# Editing a minibinder against a pyridoxamine 5'-phosphate oxidase family protein

The target is a pyridoxamine 5'-phosphate oxidase family protein from Pseudomonadota.

Target sequence: MKINEVVRLDIRNSVLCWLATVDDQGTPNVTPKEIFTSYGDDRVVIADIASSGSVRNVQAQPKVCVSFVDVFRQRGFKLTGRAKIVQQQDPSFLELGAELLRMAGADFPIRNIICVEVEQVARI

Starting binder sequence: SKYEEEMGKLTPAQQELGKRMVELLGRDPALSFEVFAAMSEADQETVYAYHRALRYLILAGRIARGQ

Here is the predicted structure of the unmutated complex.
């Protein structure tokens, strides 16, 4: 179990996360992701709504880092792991994306889910 | 909008609590930490609900700019 209650609450209480990905040349990319939540004890699911750079990088190589901060408790985490892209036609899209869809509502159509299997957790 | 929907779940008094807490954070971060820690869980949740709604403004702005 990588996502304990403290990490879960920090995810819920953060405005956004920063998603770090790398391309096939090793060039890093860091992009804000506003619609994200935990899934079970070891995954973070992130809605792909606005830009495609993170998705292209994950498809080229899956190593990622997700960071977020609770500014009122002055506590943050970085989560490293491997991501997979879950497309709308994937049978698991609705299951993995249920909370993301509720958060996004009709205003923000979700193109893909970035599903991060968390391997390591570090306090910031 | 999603921002208006989330704000509408808070009473005017709850919105004011969130606003004052964010202003205190900007003015005096050390005091804001102490004040937030002393709040009830219900008031802490109100502050969180107020603050995390900002995600919808940020996302809408990024979409409007084509990012």

Every structure and every change in binding described here is computed rather than measured.

## 1. Arginine 52 to tyrosine

The binder's Arg52, on helix 4, lies near another positive charge, the target's Arg12. Changing it to tyrosine is predicted to diminish binding greatly, so the starting design remains the incumbent. Tyr52 only grazes the target's Ser14 and Val15. The like-charge pairing is gone, but a bulky ring probably fits this loop poorly.

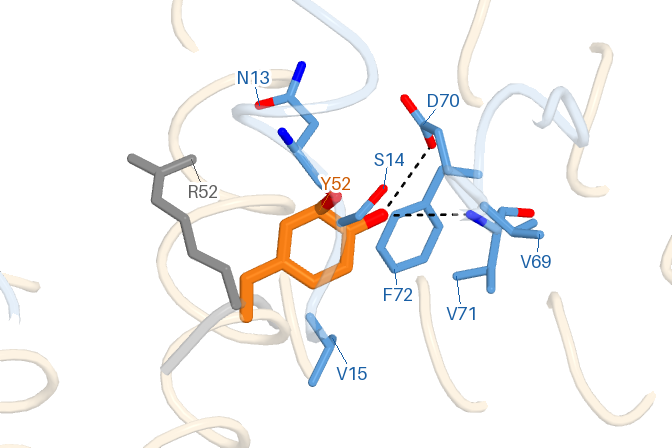
Arginine 52 (gray) to tyrosine (orange), with target residues including Asn13, Ser14 and Val15 in blue. Each close-up shows one of several predicted models, with close polar atoms joined by dashes; only those that persist from model to model count as bonds in the text.

## 2. Histidine 51 to methionine

His51, on the same binder helix, rests against the target's Val15 and Phe72. With methionine here, predicted affinity decreases and the edit is dropped. Met51 touches the same pair, and the binder's Lys2 gains a hydrogen bond to the target's Arg102 backbone. However, the binder's Val22, Pro29 and Phe33 lose contacts along the target's Phe72–Gln74 stretch, suggesting that a flexible, nonpolar side chain unsettles the neighboring fit.

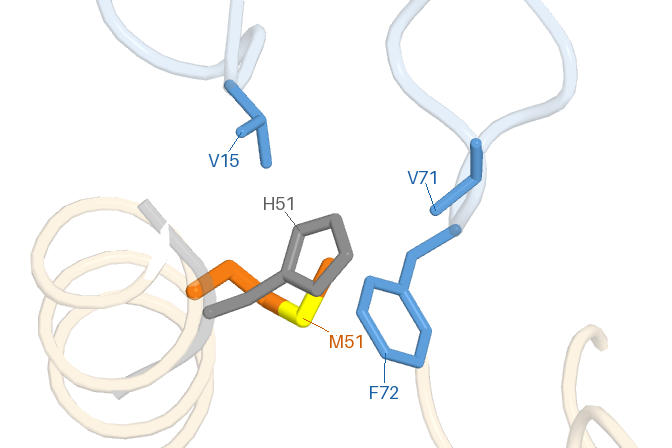
Histidine 51 to methionine, beside the target's Val15, Val71 and Phe72.

## 3. Glutamine 44 to glutamate

Gln44 on binder helix 4 hydrogen-bonds to the target's Arg73, and glutamate offers a similar shape with a negative charge. The modelled interaction gets much weaker, and glutamine stays. The edited binder cannot be placed reliably on the target, so there are no contacts to explain why a seemingly complementary charge fares so badly.

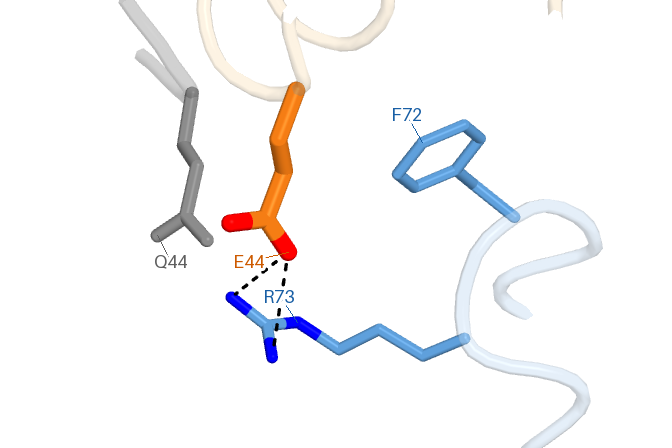
Glutamine 44 to glutamate, with the target's Phe72 and Arg73.

## 4. Glutamate 45 to glutamine

The binder's next residue, Glu45, forms a salt bridge with the target's Arg12. Swapping in neutral glutamine leaves predicted affinity about the same, and the incumbent stands. Gln45 has no lasting contact with the target, which suggests that the bridge contributes little.

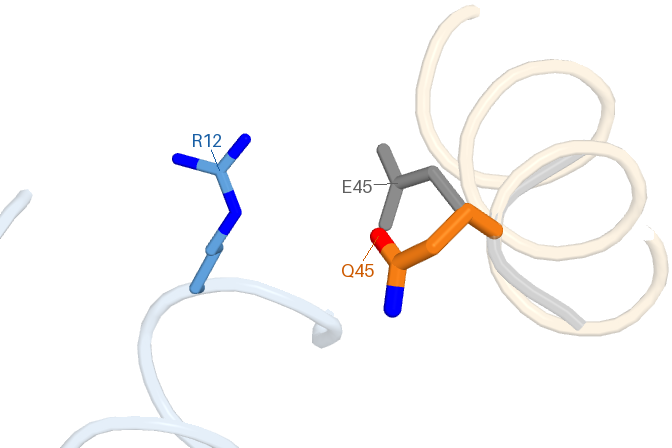
Glutamate 45 to glutamine, with the target's Arg12.

## 5. Arginine 55 to proline

From binder helix 4, Arg55 hydrogen-bonds to the target backbone at Ser14, Val15 and Glu34, and lies against the latter two. Proline is predicted to diminish binding and is not kept. Pro55 still touches Val15 and Glu34 but makes none of those bonds. Elsewhere, the binder's Arg52 gains a hydrogen bond to the target's Asn13, while its Gln44 loses the one to Arg73. The missing bonds and proline's tendency to distort helices are both plausible causes.

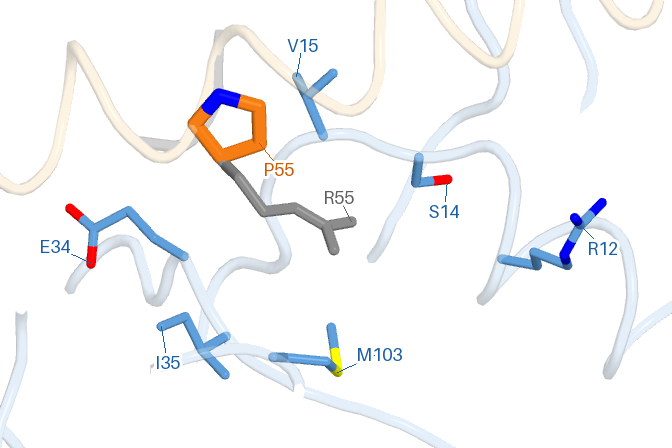
Arginine 55 to proline, near the target's Ser14, Val15 and Glu34.

## 6. Arginine 52 to asparagine

This step returns to the binder's Arg52, still close to the target's Arg12, and tries asparagine. Predicted affinity increases, and this design becomes the incumbent. Asn52 hydrogen-bonds to the target's Asn13 backbone and touches Val15, while the binder's Arg55 now reaches the target's Met103. Tyrosine also removes the charge, so the advantage probably depends on a small polar side chain that fits the loop.

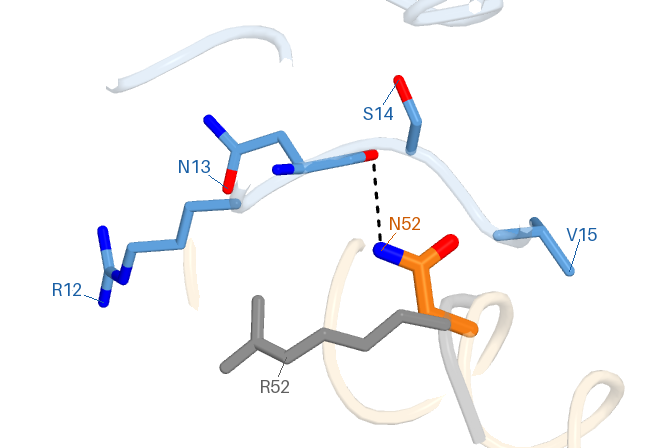
Arginine 52 to asparagine, alongside the target's Arg12 through Val15.

## 7. Isoleucine 63 to valine

Near the end of binder helix 4, Ile63 leans on the target's Phe108. Trimming it to valine makes no appreciable difference to predicted binding, and isoleucine is retained. Val63 still meets Phe108, with some packing rearranged elsewhere. Either branched hydrophobic residue seems adequate.

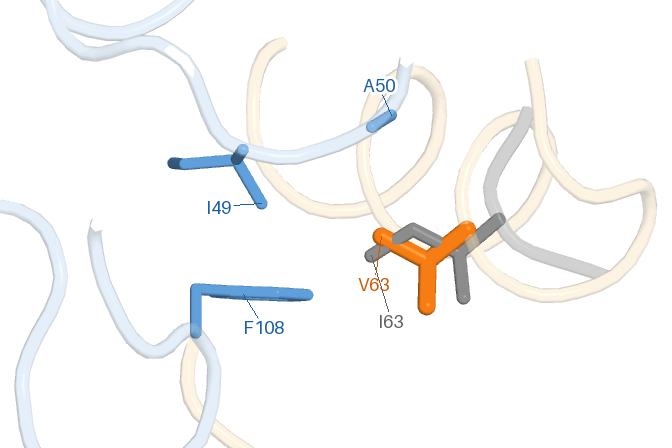
Isoleucine 63 to valine, with the target's Ile49, Ala50 and Phe108.

## 8. Lysine 2 to arginine

Lys2, on binder helix 1, touches the target's Asp107 and Phe108 and makes a backbone hydrogen bond to Asp107. With arginine, the modelled interaction holds steady, so lysine stays. Arg2 preserves these contacts, touches the target's Ala104 and hydrogen-bonds to its Met103 backbone. The contacts do not reveal why these additions bring no benefit.

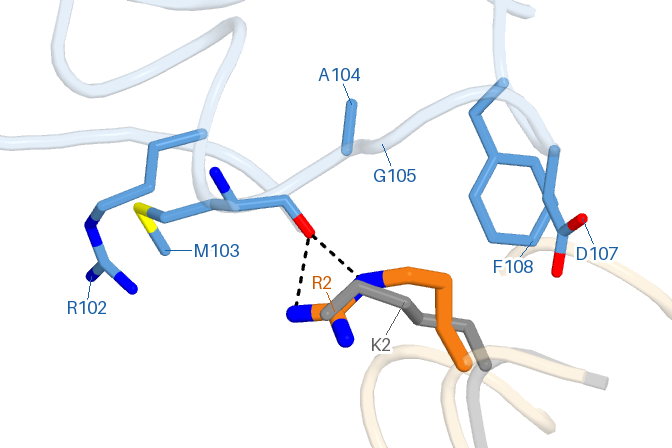
Lysine 2 to arginine, near the target's Met103, Ala104, Asp107 and Phe108.

## 9. Tyrosine 48 to leucine

Tyr48 on binder helix 4 sits against the target's Asn13, Asp70 and Phe72, hydrogen-bonding to Asp70 and Arg73. When leucine replaces it, predicted affinity decreases sharply and the edit is discarded. Leu48 touches only Asn13 and Phe72. Its side chain cannot hydrogen-bond, which probably leaves this charged patch of the target short of a polar partner.

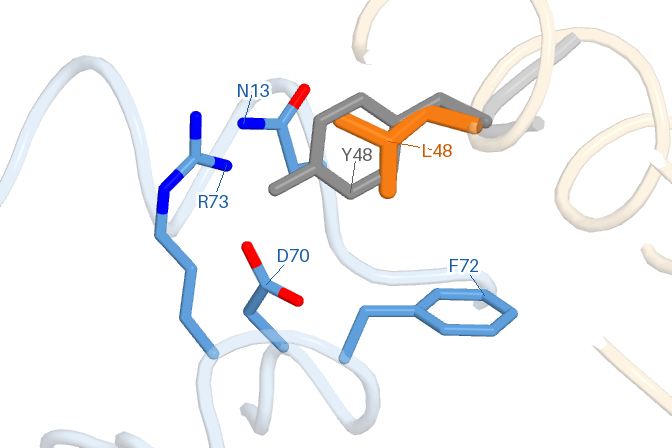
Tyrosine 48 to leucine, among the target's Asn13, Asp70, Phe72 and Arg73.

## 10. Tyrosine 56 to methionine

Farther along that helix, the binder's Tyr56 nestles among the target's Ile35, Met103 and Phe108 and hydrogen-bonds to the Met103 backbone. Methionine is predicted to diminish binding severely, leaving the incumbent in place. Met56 reaches Ile35 and Phe108 but not Met103. The binder's Arg55 also loses its contact with Met103 and its bond to the target's Glu34 backbone. The site appears to suit a broad ring tipped with a hydrogen-bond donor.

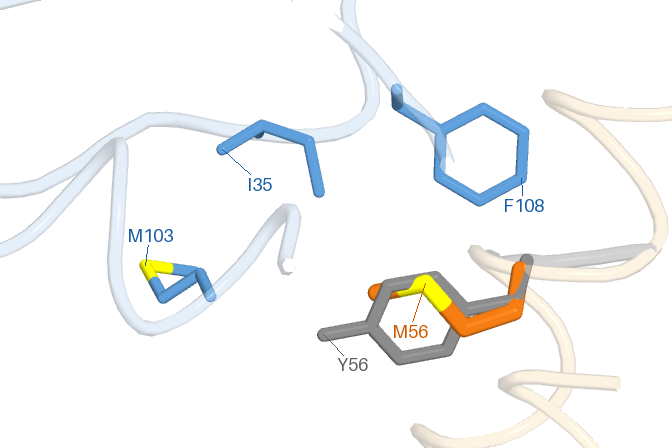
Tyrosine 56 to methionine, with the target's Ile35, Met103 and Phe108.

## 11. Histidine 51 to asparagine

In the incumbent, the binder's His51 touches only the target's Phe72. Predicted affinity is essentially unchanged by asparagine, which is not adopted. Asn51 keeps that contact, though the binder's Asn52 loses its bond to the target's Asn13 backbone. Taken with step 2, this suggests that compact polar residues fit here better than methionine.

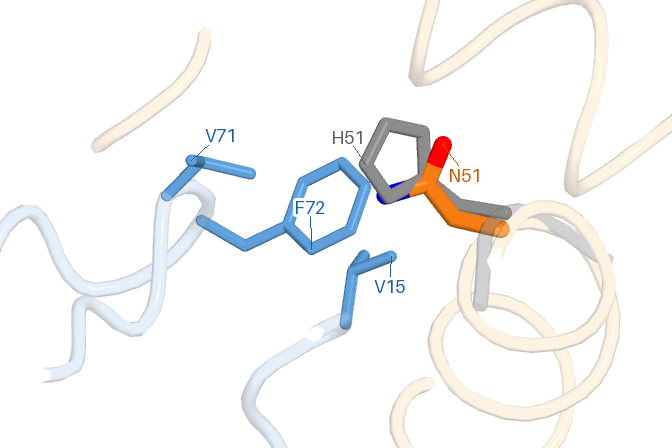
Histidine 51 to asparagine, beside the target's Val15, Val71 and Phe72.

## 12. Tyrosine 48 to arginine

Arginine now replaces the binder's Tyr48, the hydrogen-bond partner of the target's Asp70 and Arg73. The modelled interaction gets far weaker, so tyrosine remains. Arg48 touches the target's Asn13 and forms a salt bridge with Asp70, but loses Phe72 and brings a positive charge close to Arg73. Other binder contacts along the target's Phe72–Gln74 stretch also disappear. Repulsion and disturbed packing likely outweigh the new bridge.

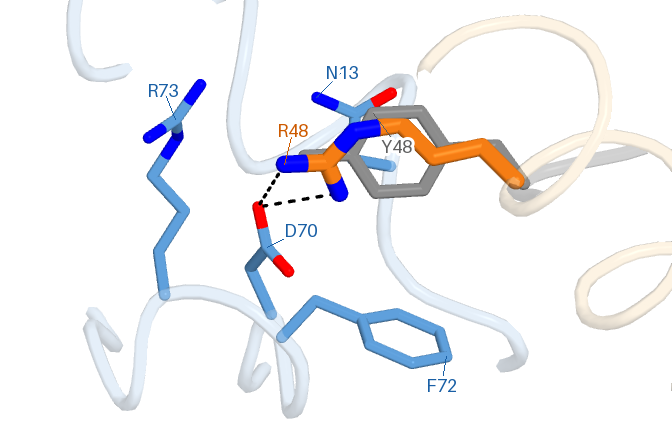
Tyrosine 48 to arginine, among the target's Asn13, Asp70, Phe72 and Arg73.

## 13. Glutamate 45 to arginine

This edit reverses the charge of the binder's Glu45, which pairs with the target's Arg12. Predicted binding stays about level, and the incumbent is unchanged. Arg45 finds no stable partner on the target. As in step 4, the salt bridge looks dispensable.

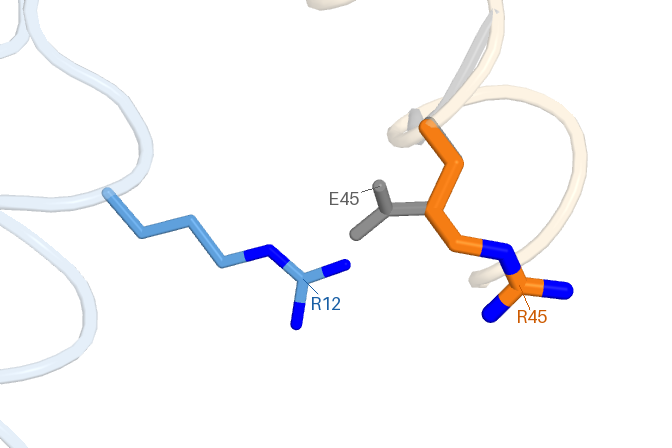
Glutamate 45 to arginine, with the target's Arg12.

## 14. Arginine 62 to isoleucine

Arg62, late in binder helix 4, forms a salt bridge with the target's Glu34, rests on Pro32 and hydrogen-bonds to that proline's backbone. Isoleucine brings a large decrease in predicted affinity and is rejected. Ile62 merely brushes Glu34, and the binder's Asn52 loses its hold on the target's Asn13 and Val15. Arginine's reach, charge and hydrogen bonding may all matter, but this edit cannot separate them.

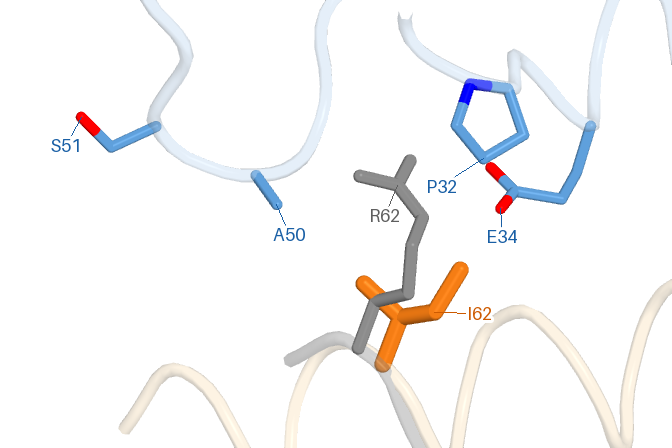
Arginine 62 to isoleucine, near the target's Pro32 and Glu34.

## 15. Leucine 25 to glutamine

On binder helix 2, Leu25 lies against the target's Val71 and Phe72. Glutamine is predicted to boost binding, and it joins Asn52 in a new incumbent. Gln25 touches the same two residues. Meanwhile, the binder's Asn52 moves its hydrogen bond from the target's Asn13 backbone to that of Arg12 and leaves Val15, and the binder's Val22 parts from Phe72. The binder may settle a little differently, but these contacts do not clearly explain the gain.

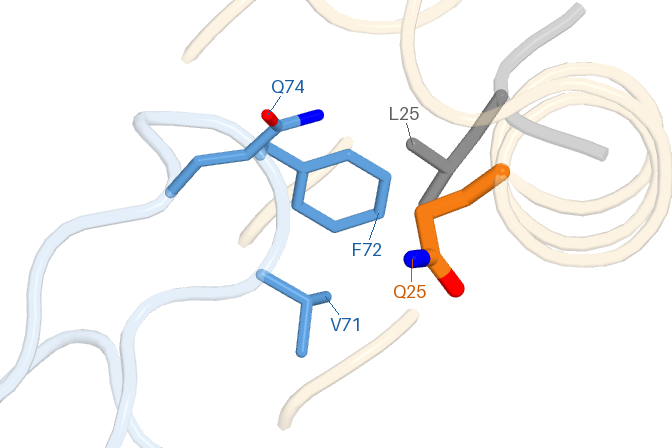
Leucine 25 to glutamine, with the target's Val71, Phe72 and Gln74.

## 16. Tyrosine 48 to asparagine

The binder's Tyr48 still contacts the target's Asn13, Asp70, Phe72 and Arg73. With the much smaller asparagine, the modelled interaction is about as strong as before, and tyrosine is kept. Asn48 touches Asn13 and hydrogen-bonds to Arg73, although the binder's Gln44 loses its own bond to that arginine. A bond from position 48 to Arg73, which leucine and arginine both lack, may matter more than the ring. Those edits were made on an earlier incumbent, however, so the comparison is imperfect.

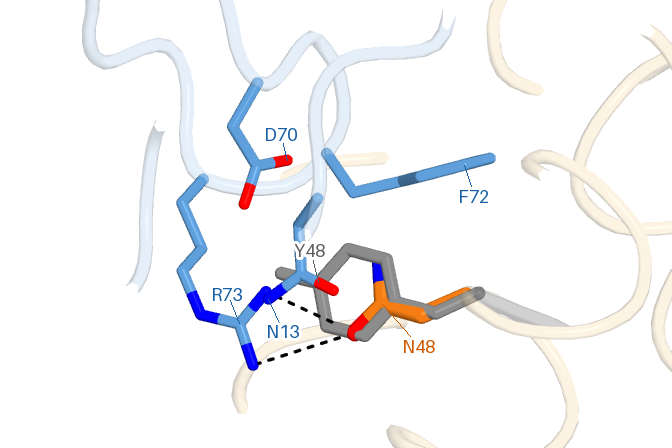
Tyrosine 48 to asparagine, among the target's Asn13, Asp70, Phe72 and Arg73.

## 17. Leucine 59 to glutamate

Leu59 on binder helix 4 fits against the target's Glu34, Ile35, Ile49 and Phe108. Predicted affinity decreases with glutamate, and the edit is set aside. Glu59 loses Ile35 while keeping the other contacts. The likely cost is a negative charge placed beside Glu34 in otherwise hydrophobic surroundings.

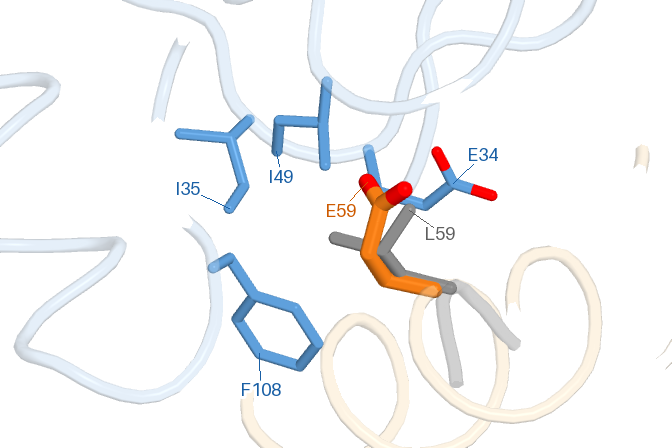
Leucine 59 to glutamate, with the target's Glu34, Ile35, Ile49 and Phe108.

## 18. Glutamate 4 to aspartate

Glu4, on binder helix 1, has no persistent contact with the target. Shortening it to aspartate leaves predicted binding much as it was, and the incumbent stands. Asp4 does not engage the target either, which probably explains the tolerance. Elsewhere, the target's Arg73 gains packing from the binder's Tyr48 and loses its bond to the binder's Gln44.

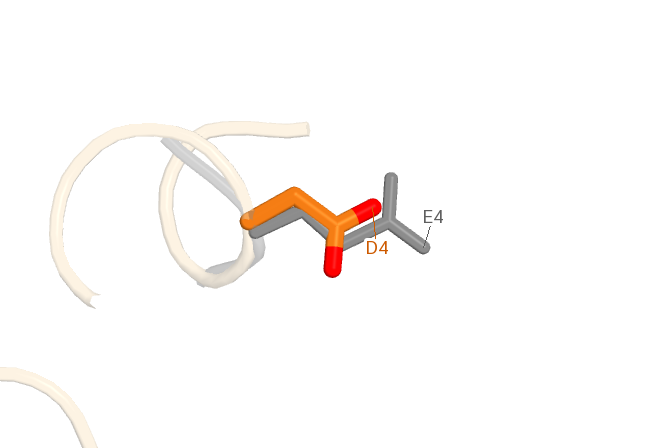
Glutamate 4 to aspartate, with no target residue near enough to be drawn.

## What this target wants from a binder

The best design carries two edits, arginine 52 to asparagine and leucine 25 to glutamine. Its predicted binding is far stronger than that of the starting design, and its interface is modelled with confidence.

Final binder sequence: SKYEEEMGKLTPAQQELGKRMVELQGRDPALSFEVFAAMSEADQETVYAYHNALRYLILAGRIARGQ

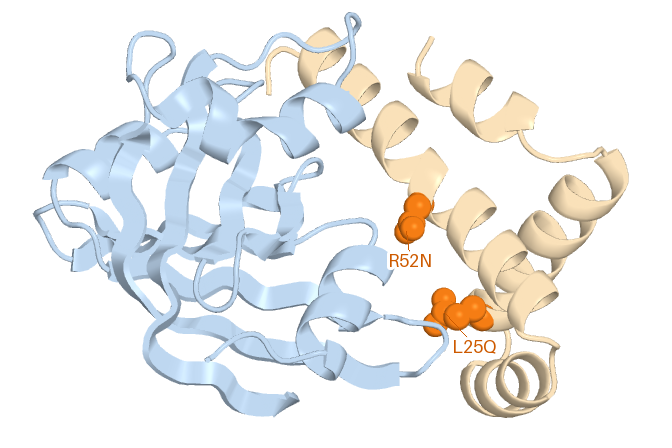
The final complex, with the target pale blue, the binder pale orange and the edited side chains Gln25 and Asn52 as orange spheres.

Binder helix 4 carries most of the interface. Along it, the predictions favor neutral hydrogen-bonding partners for the target's Arg73: glutamine at 44, and tyrosine or asparagine at 48. They favor compact polar residues at binder positions 51 and 52, and arginines at 55 and 62 that reach the target backbone, the latter also pairing with the target's Glu34. The hydrophobic patch around the target's Ile35 and Phe108 is best served, among the residues tried, by the binder's Tyr56 and Leu59. Binder helices 2 and 3 cover the target's Phe72, where position 25 does better with glutamine than leucine.

Binder positions 2, 4, 45 and 63 tolerate the edits tried, without predicted gain. The predictions disfavor glutamate at 44 or 59, leucine or arginine at 48, methionine at 51 or 56, a bulky ring at 52, proline at 55 and isoleucine at 62.